# Mutating a minibinder against a PIN domain protein

The binder covers a mostly helical surface on a PIN domain-containing protein from the TACK group, where exposed leucines and tyrosines lie among polar side chains. The binder itself has 71 residues and two helices.

Target sequence: MVEVHLDTDVLIDLIERKPLNEIISLMERYDFKISAVVFFEFMVGVYRTGRTYLKPLILNYIEVLPITREIADKSAEIEAELMKRGEPIDARNLMIASTAIVREAMLWTNNLKHFQRLKSYGLKLFNSRV

Starting binder: HRYSLEELIEMIEDLIEELYEAYEKLKERIERAGDPARKERLERILAKLARDIVDVEEEYEEQVEELARQQ

In silico complex, binder last:
């Protein structure tokens, strides 16, 4: 089973805009996970709108991965290198990418421009084709 | 917040209906699955759907009780 990490915009699209049967079909082929950063970003929207019923939906379908010391260390290494090049990156996006890198998983995102430059550090991007 | 309690309850009711429909469709797929490995994967997803139904129904009951308190 291929492990695929979702960034926040893809998670929102799947949970809020797709029929449940479509999500189930994808789960037959892919092992979906999210970093704790993605969970945080999604849950801010949930609490702001009062849609707390979405919490069990996330937690029962998708494993939420911690930001471990290894992931934080990898993130710091990459950011320091990017800062040397004058190309710093948003810390949340970097931790999302580093979670996928450390786990040797692909990242599914609609924001390819921000993540494309992390491929040289080992990030694999999921092809959003079915 | 953008949603009223009544709107949230309606959204939850729609989700519960979708969950039950998905649960029954998945059971039919499991019965028709010939490959043991595929069957096992589908059964793990079915268990997640069952957990979802329980959790979402508990949330539903909480929201209905809250609406009753406001009336």

Every structure and binding outcome here is computed rather than measured. Each design mutates the running best, initially the starting binder. Residues belong to the binder unless marked as the target's.

## Glu18Asp/Lys48Phe/Asp55Leu

Does Glu18Asp/Lys48Phe/Asp55Leu reduce the binder's affinity for the target?

Prediction: No, affinity seems steady, and the running best stays. Phe48 adds contact with target Met27 and a backbone hydrogen bond to target Asn60. Asp18 and Leu55 each give up a hydrogen bond, so gains and losses may cancel.

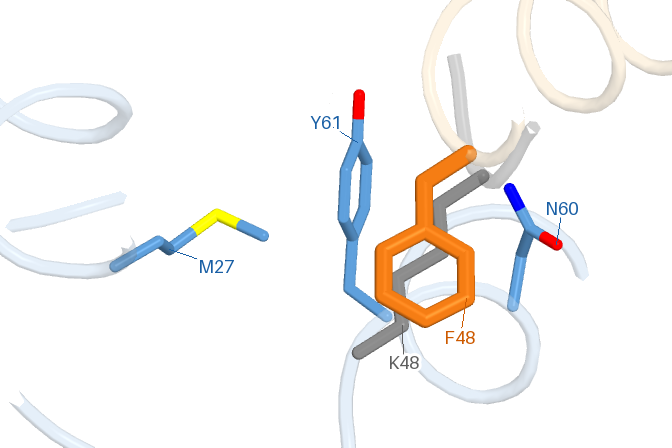
Lys48Phe beside target Met27, Asn60 and Tyr61, with the old side chain gray, the new one orange and target residues blue. In every panel, a dashed line is a polar contact in that particular model; the text goes by what most predictions agree on, which may be fewer bonds.

## Arg38Tyr/Asp52Tyr

Does Arg38Tyr/Asp52Tyr gain or lose affinity compared with the running best?

Prediction: It loses affinity. In helix 2, Tyr38 replaces a salt bridge to target Glu28 with a hydrogen bond. Bulky Tyr52 loses aspartate's hydrogen bonds to target Asn60 and Tyr61.

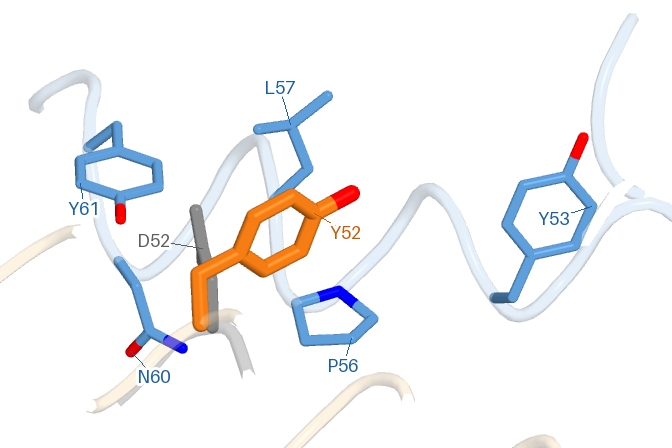
Asp52Tyr with target Leu57, Asn60 and Tyr61.

## Ile45His/Glu59Asp

Could you tell me whether Ile45His/Glu59Asp loses or gains affinity?

Prediction: It loses affinity. Ile45 rests against target Ile24, Met27 and Glu28, while the more polar histidine keeps only Met27. Asp59 still touches target Tyr53.

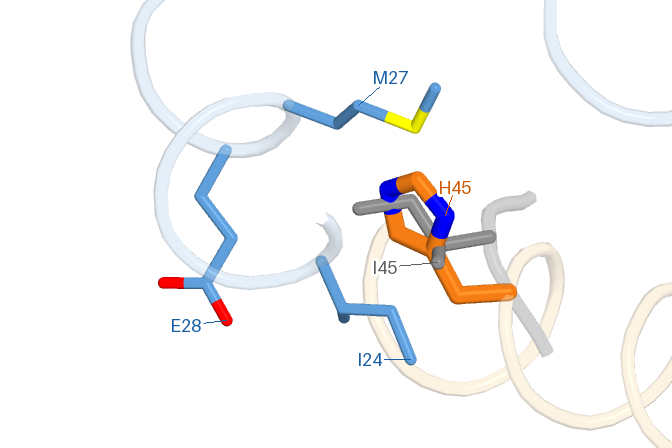
Ile45His with target Ile24, Met27 and Glu28.

## Arg29Trp/Asp52Glu

Would Arg29Trp/Asp52Glu bind more weakly than the running best, or more strongly?

Prediction: More weakly, most likely. Trp29, in helix 1, trades a salt bridge with target Glu28 for contact with target Asn21. The longer Glu52 still hydrogen-bonds to target Tyr61 but leaves target Asn60.

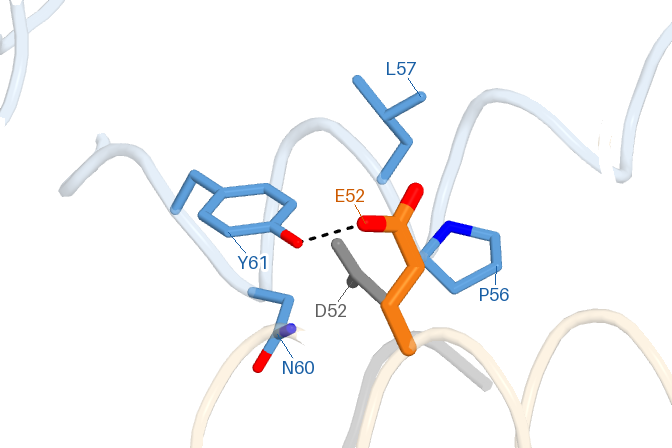
Asp52Glu with target Leu57, Asn60 and Tyr61.

## Lys48Gly/Asp52His

Does Lys48Gly/Asp52His reduce affinity?

Prediction: No, it raises it, and this design becomes the running best. His52 loses the hydrogen bond to target Asn60 but still touches it, keeps the bond to target Tyr61 and reaches target Pro56. Binder Arg51 now hydrogen-bonds to that asparagine. Gly48 largely lets go of target Tyr61, perhaps making room for the rearrangement.

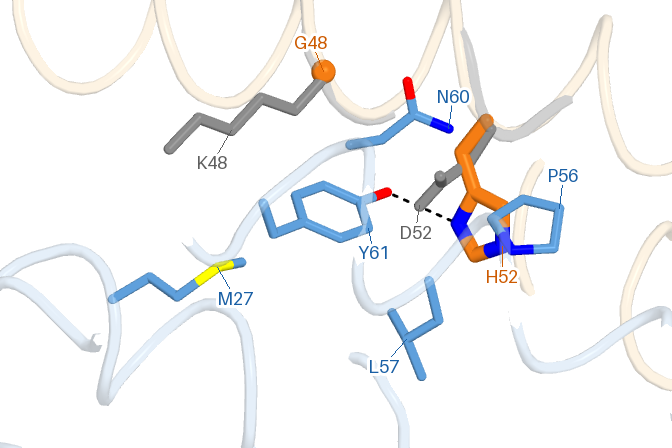
Lys48Gly/Asp52His with target Pro56, Leu57, Asn60 and Tyr61.

## Met11Gln/Glu59Ile

Does Met11Gln/Glu59Ile lower the binder's affinity?

Prediction: No, affinity seems to increase, and both mutations carry forward. Gln11's amide adds a hydrogen bond to target Tyr53. Ile59 gives up a hydrogen bond to target Thr52 and lies against target Tyr53 and Pro56, whose rings plausibly suit a nonpolar partner.

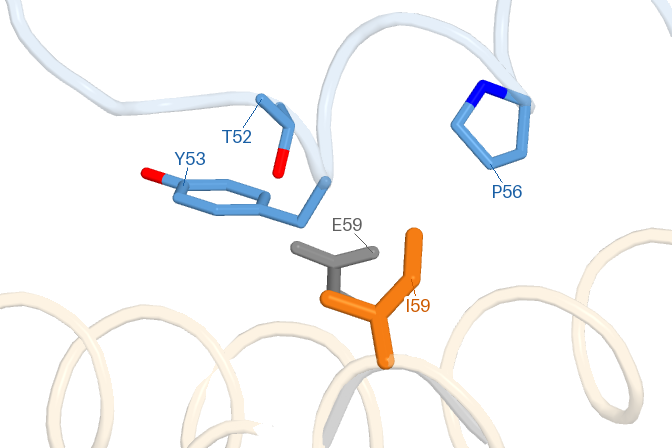
Glu59Ile with target Thr52, Tyr53 and Pro56.

## Tyr3Pro/Leu15Ala/Leu19Ser

Does Tyr3Pro/Leu15Ala/Leu19Ser gain or lose affinity against the new running best?

Prediction: It loses affinity. In the opening loop, Pro3, which has no backbone NH, loses the hydrogen bond to target Thr49 and contact with target Arg51. Ala15 offers target Tyr53 less surface, and Ser19 hardly reaches target Leu20.

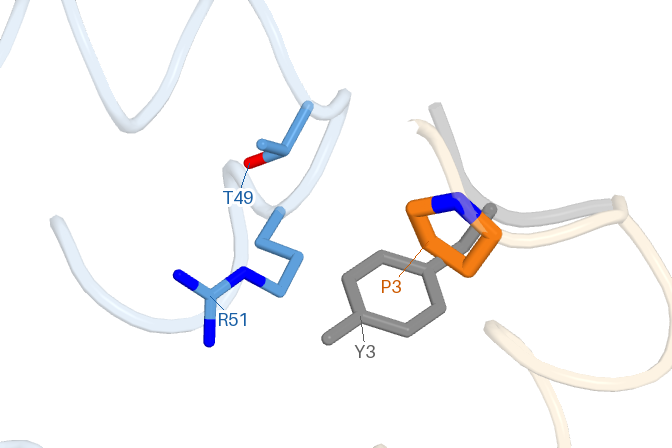
Tyr3Pro with target Thr49 and Arg51.

## Arg41Met/Ile59Asn

Could you say whether Arg41Met/Ile59Asn loses or gains affinity?

Prediction: It loses a great deal. Asn59 hydrogen-bonds to target Thr52 but leaves target Pro56, while Met41 no longer reaches target Met1. The new bond apparently cannot repay the lost packing.

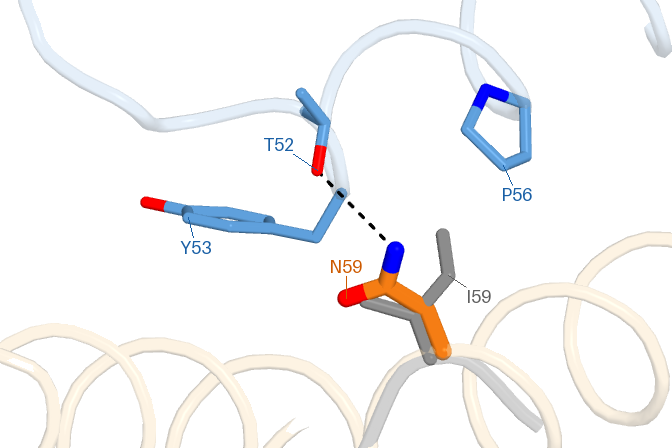
Ile59Asn with target Thr52, Tyr53 and Pro56.

## Gln11Ile/Ile59Thr

Would Gln11Ile/Ile59Thr make binding weaker or stronger?

Prediction: Weaker, most likely. Both positions still touch target Tyr53, but Ile11's side chain cannot hydrogen-bond to it, and the smaller Thr59 falls short of target Pro56.

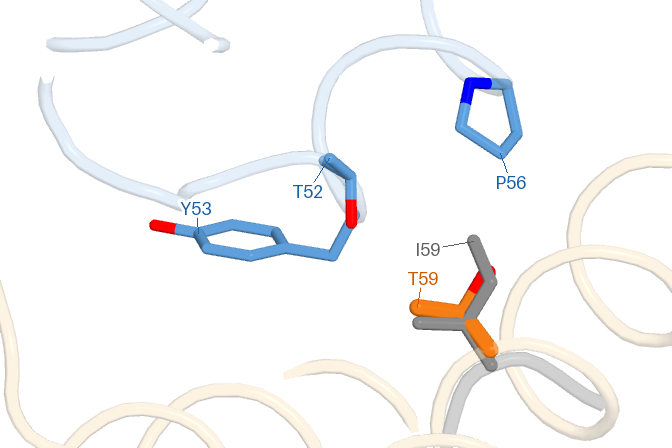
Ile59Thr with target Thr52, Tyr53 and Pro56.

## Glu18Ile/Arg29Pro/Leu42Met

Does Glu18Ile/Arg29Pro/Leu42Met reduce affinity?

Prediction: Yes, it reduces it. Ile18 drops the hydrogen bond to the backbone of target Leu20. Pro29 removes a salt bridge to target Glu28 and may distort helix 1. Met42 keeps leucine's contact.

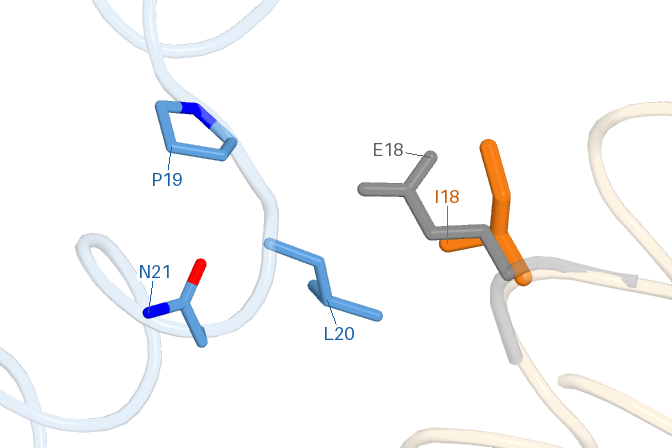
Glu18Ile with target Pro19, Leu20 and Asn21.

## Leu8Ser/Arg51Lys

Does Leu8Ser/Arg51Lys lower affinity for the target?

Prediction: Yes, affinity seems to decrease sharply. Leu8 covers target Gly50 and Arg51, a loop that small, polar serine only grazes. Binder Lys51 touches target Asn60 without the hydrogen bonds arginine makes there.

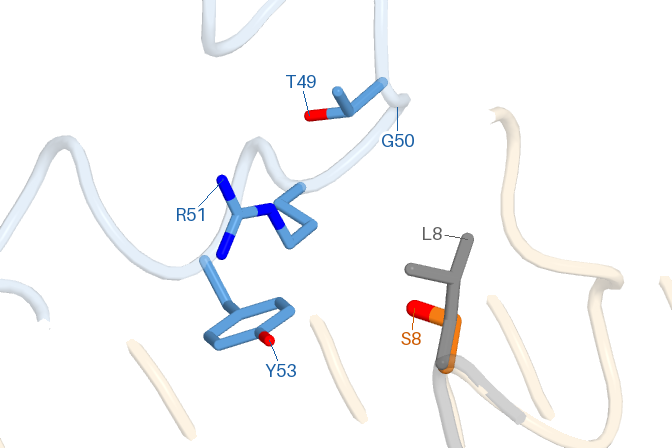
Leu8Ser with target Gly50, Arg51 and Tyr53.

## Arg2Ala/Ile45Arg

Does Arg2Ala/Ile45Arg gain or lose affinity?

Prediction: It loses affinity. Ala2 forfeits a hydrogen bond to the backbone of target Tyr47. Arg45 keeps isoleucine's contacts and bonds to the backbone of target Met27, but neighbors Arg41 and Leu42 lose contacts, possibly through crowding.

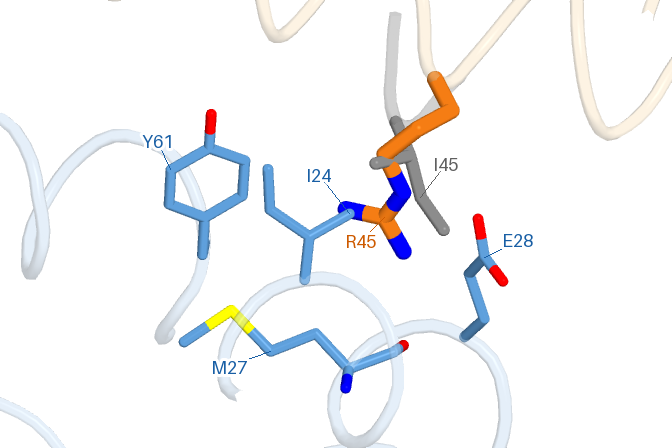
Ile45Arg with target Ile24, Met27 and Glu28.

## Ala22Pro/Val56Pro

Could you tell me whether affinity falls or rises with Ala22Pro/Val56Pro?

Prediction: It falls steeply. Ala22 and Val56 touch target Leu20 and Pro56, respectively. A proline in each helix probably disrupts the fold, though the modelled complex is too uncertain to assign new contacts.

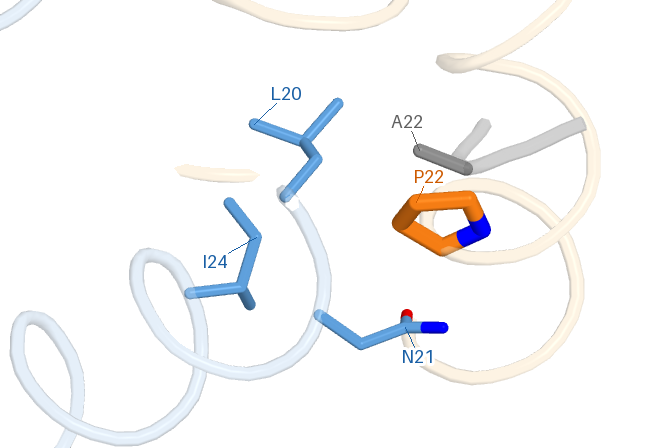
Ala22Pro with target Leu20, Asn21 and Ile24.

## Tyr3Arg/Arg38Glu

Would Tyr3Arg/Arg38Glu bind more weakly or more strongly?

Prediction: Far more weakly, most likely. Tyrosine's hold on target Thr49 and Arg51 disappears, and neither new residue settles against the target. Like charges may repel: Arg3 with target Arg51, and Glu38 with target Glu28, which Arg38 only brushes in the running best.

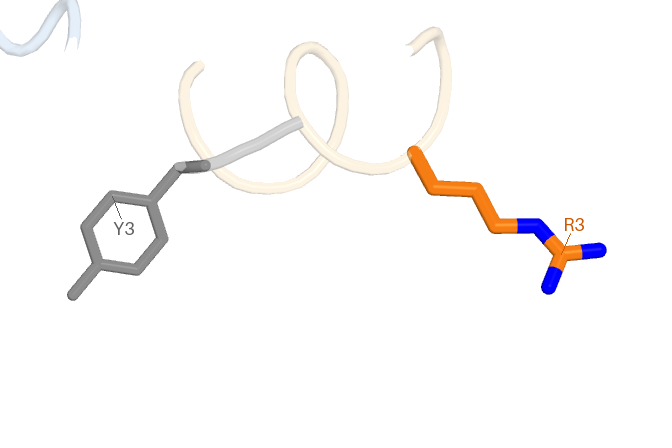
Tyr3Arg, with the old binder laid onto the new pose and no target residue near enough to draw.

## Arg2Gln/Gln11Met/Asp55Ser

Does Arg2Gln/Gln11Met/Asp55Ser reduce affinity?

Prediction: Yes, it reduces it greatly. Met11 and Ser55 keep their packing but lose hydrogen bonds to target Tyr53 and Asn60, respectively. Gln2 bonds to the backbone of target Arg48 instead of Tyr47.

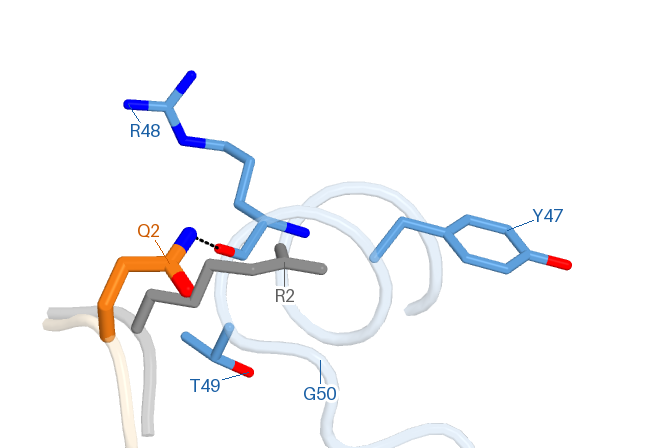
Arg2Gln with target Tyr47, Arg48 and Thr49.

## Leu15Ala/Arg29Ile

Does Leu15Ala/Arg29Ile lower the binder's affinity?

Prediction: Yes, affinity seems to plunge. No reliable binding arrangement emerges, so new contacts cannot explain it. Shrinking a partner of target Tyr53 and removing a charge paired with target Glu28 are plausible causes.

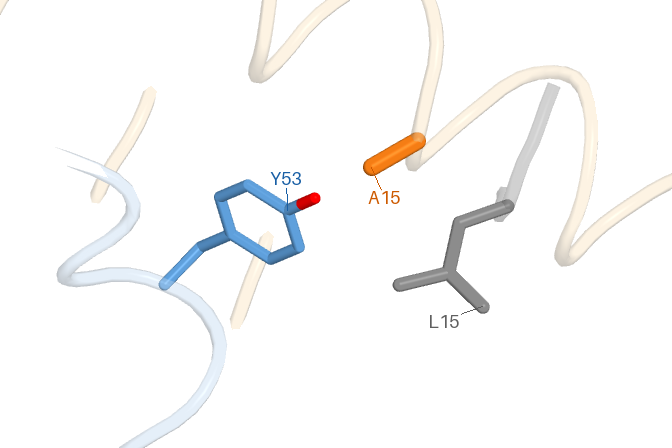
Leu15Ala with target Tyr53.

## Tyr3Ile/Ala22Phe/Arg29Gln

Does Tyr3Ile/Ala22Phe/Arg29Gln gain or lose affinity?

Prediction: It loses heavily. Phe22 extends from target Leu20 to target Asn21 and Ile24, but neutral Gln29 loses the salt bridge. Ile3 keeps its backbone bond to target Thr49 without packing there, and Leu8 slips off the same loop.

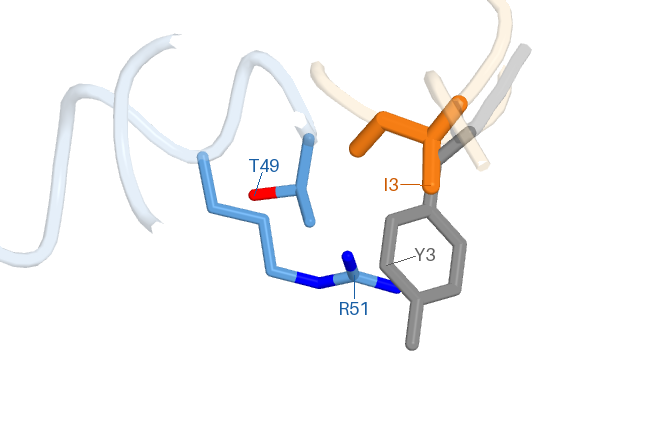
Tyr3Ile with target Thr49 and Arg51.

## Ala22Thr/Arg29Lys/Ile45Leu

Could you say whether Ala22Thr/Arg29Lys/Ile45Leu loses or gains affinity?

Prediction: It gains affinity and becomes the running best. Thr22 adds contacts with target Asn21 and Ile24, while Lys29 preserves the salt bridge to target Glu28. Leu45 leaves target Ile24 but stays against target Met27 and Glu28. Wider coverage with the charge intact may explain the gain, though no mutation is isolated.

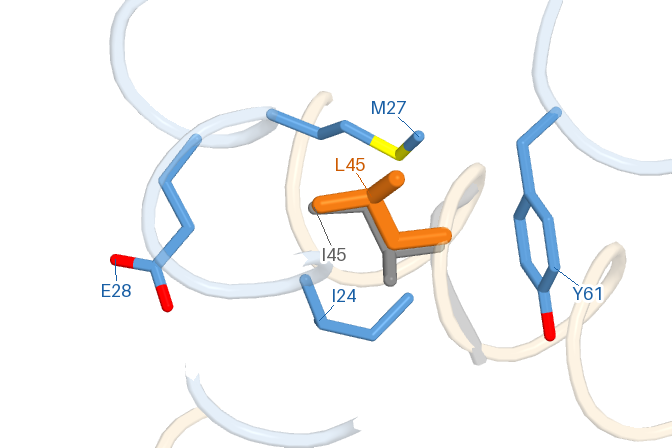
Ile45Leu with target Ile24, Met27 and Glu28.

## What does this target want from a binder?

The best design overall carries Met11Gln/Ala22Thr/Arg29Lys/Ile45Leu/Lys48Gly/Asp52His/Glu59Ile. It is predicted to bind far better than the start, with a confidently modelled interface.

Final binder: HRYSLEELIEQIEDLIEELYETYEKLKEKIERAGDPARKERLERLLAGLARHIVDVEEIYEEQVEELARQQ

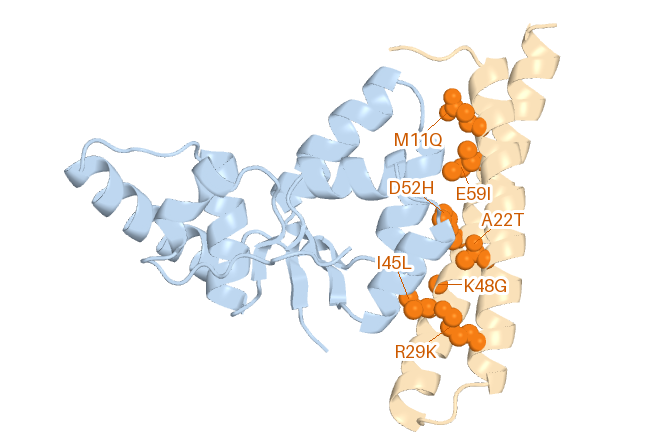
The final complex, with the target pale blue, the binder pale orange and side chains that differ from the start as orange spheres.

Because the mutations come in groups, preferences at single positions are inferences. At the binder's N-terminal end, the predictions favor large side chains, Tyr3 and Leu8, over target Thr49 to Arg51. Around target Tyr53 they favor hydrogen-bonding Gln11 among nonpolar Ile12, Leu15 and Ile59, the last also reaching target Pro56.

Target Leu20 and its neighbors appear best served by Glu18's hydrogen bond, nonpolar Leu19 and compact Thr22. Near target Glu28, the predictions favor positive charges at 29 and 38 and an aliphatic residue at 45. Around target Asn60 and Tyr61, they favor hydrogen bonds from Arg51, Asp55 and His52, with the histidine accompanied by Gly48.

They disfavor prolines within the helices, shrunken interface leucines, an uncharged residue at 29 and polar residues at 45 or 59.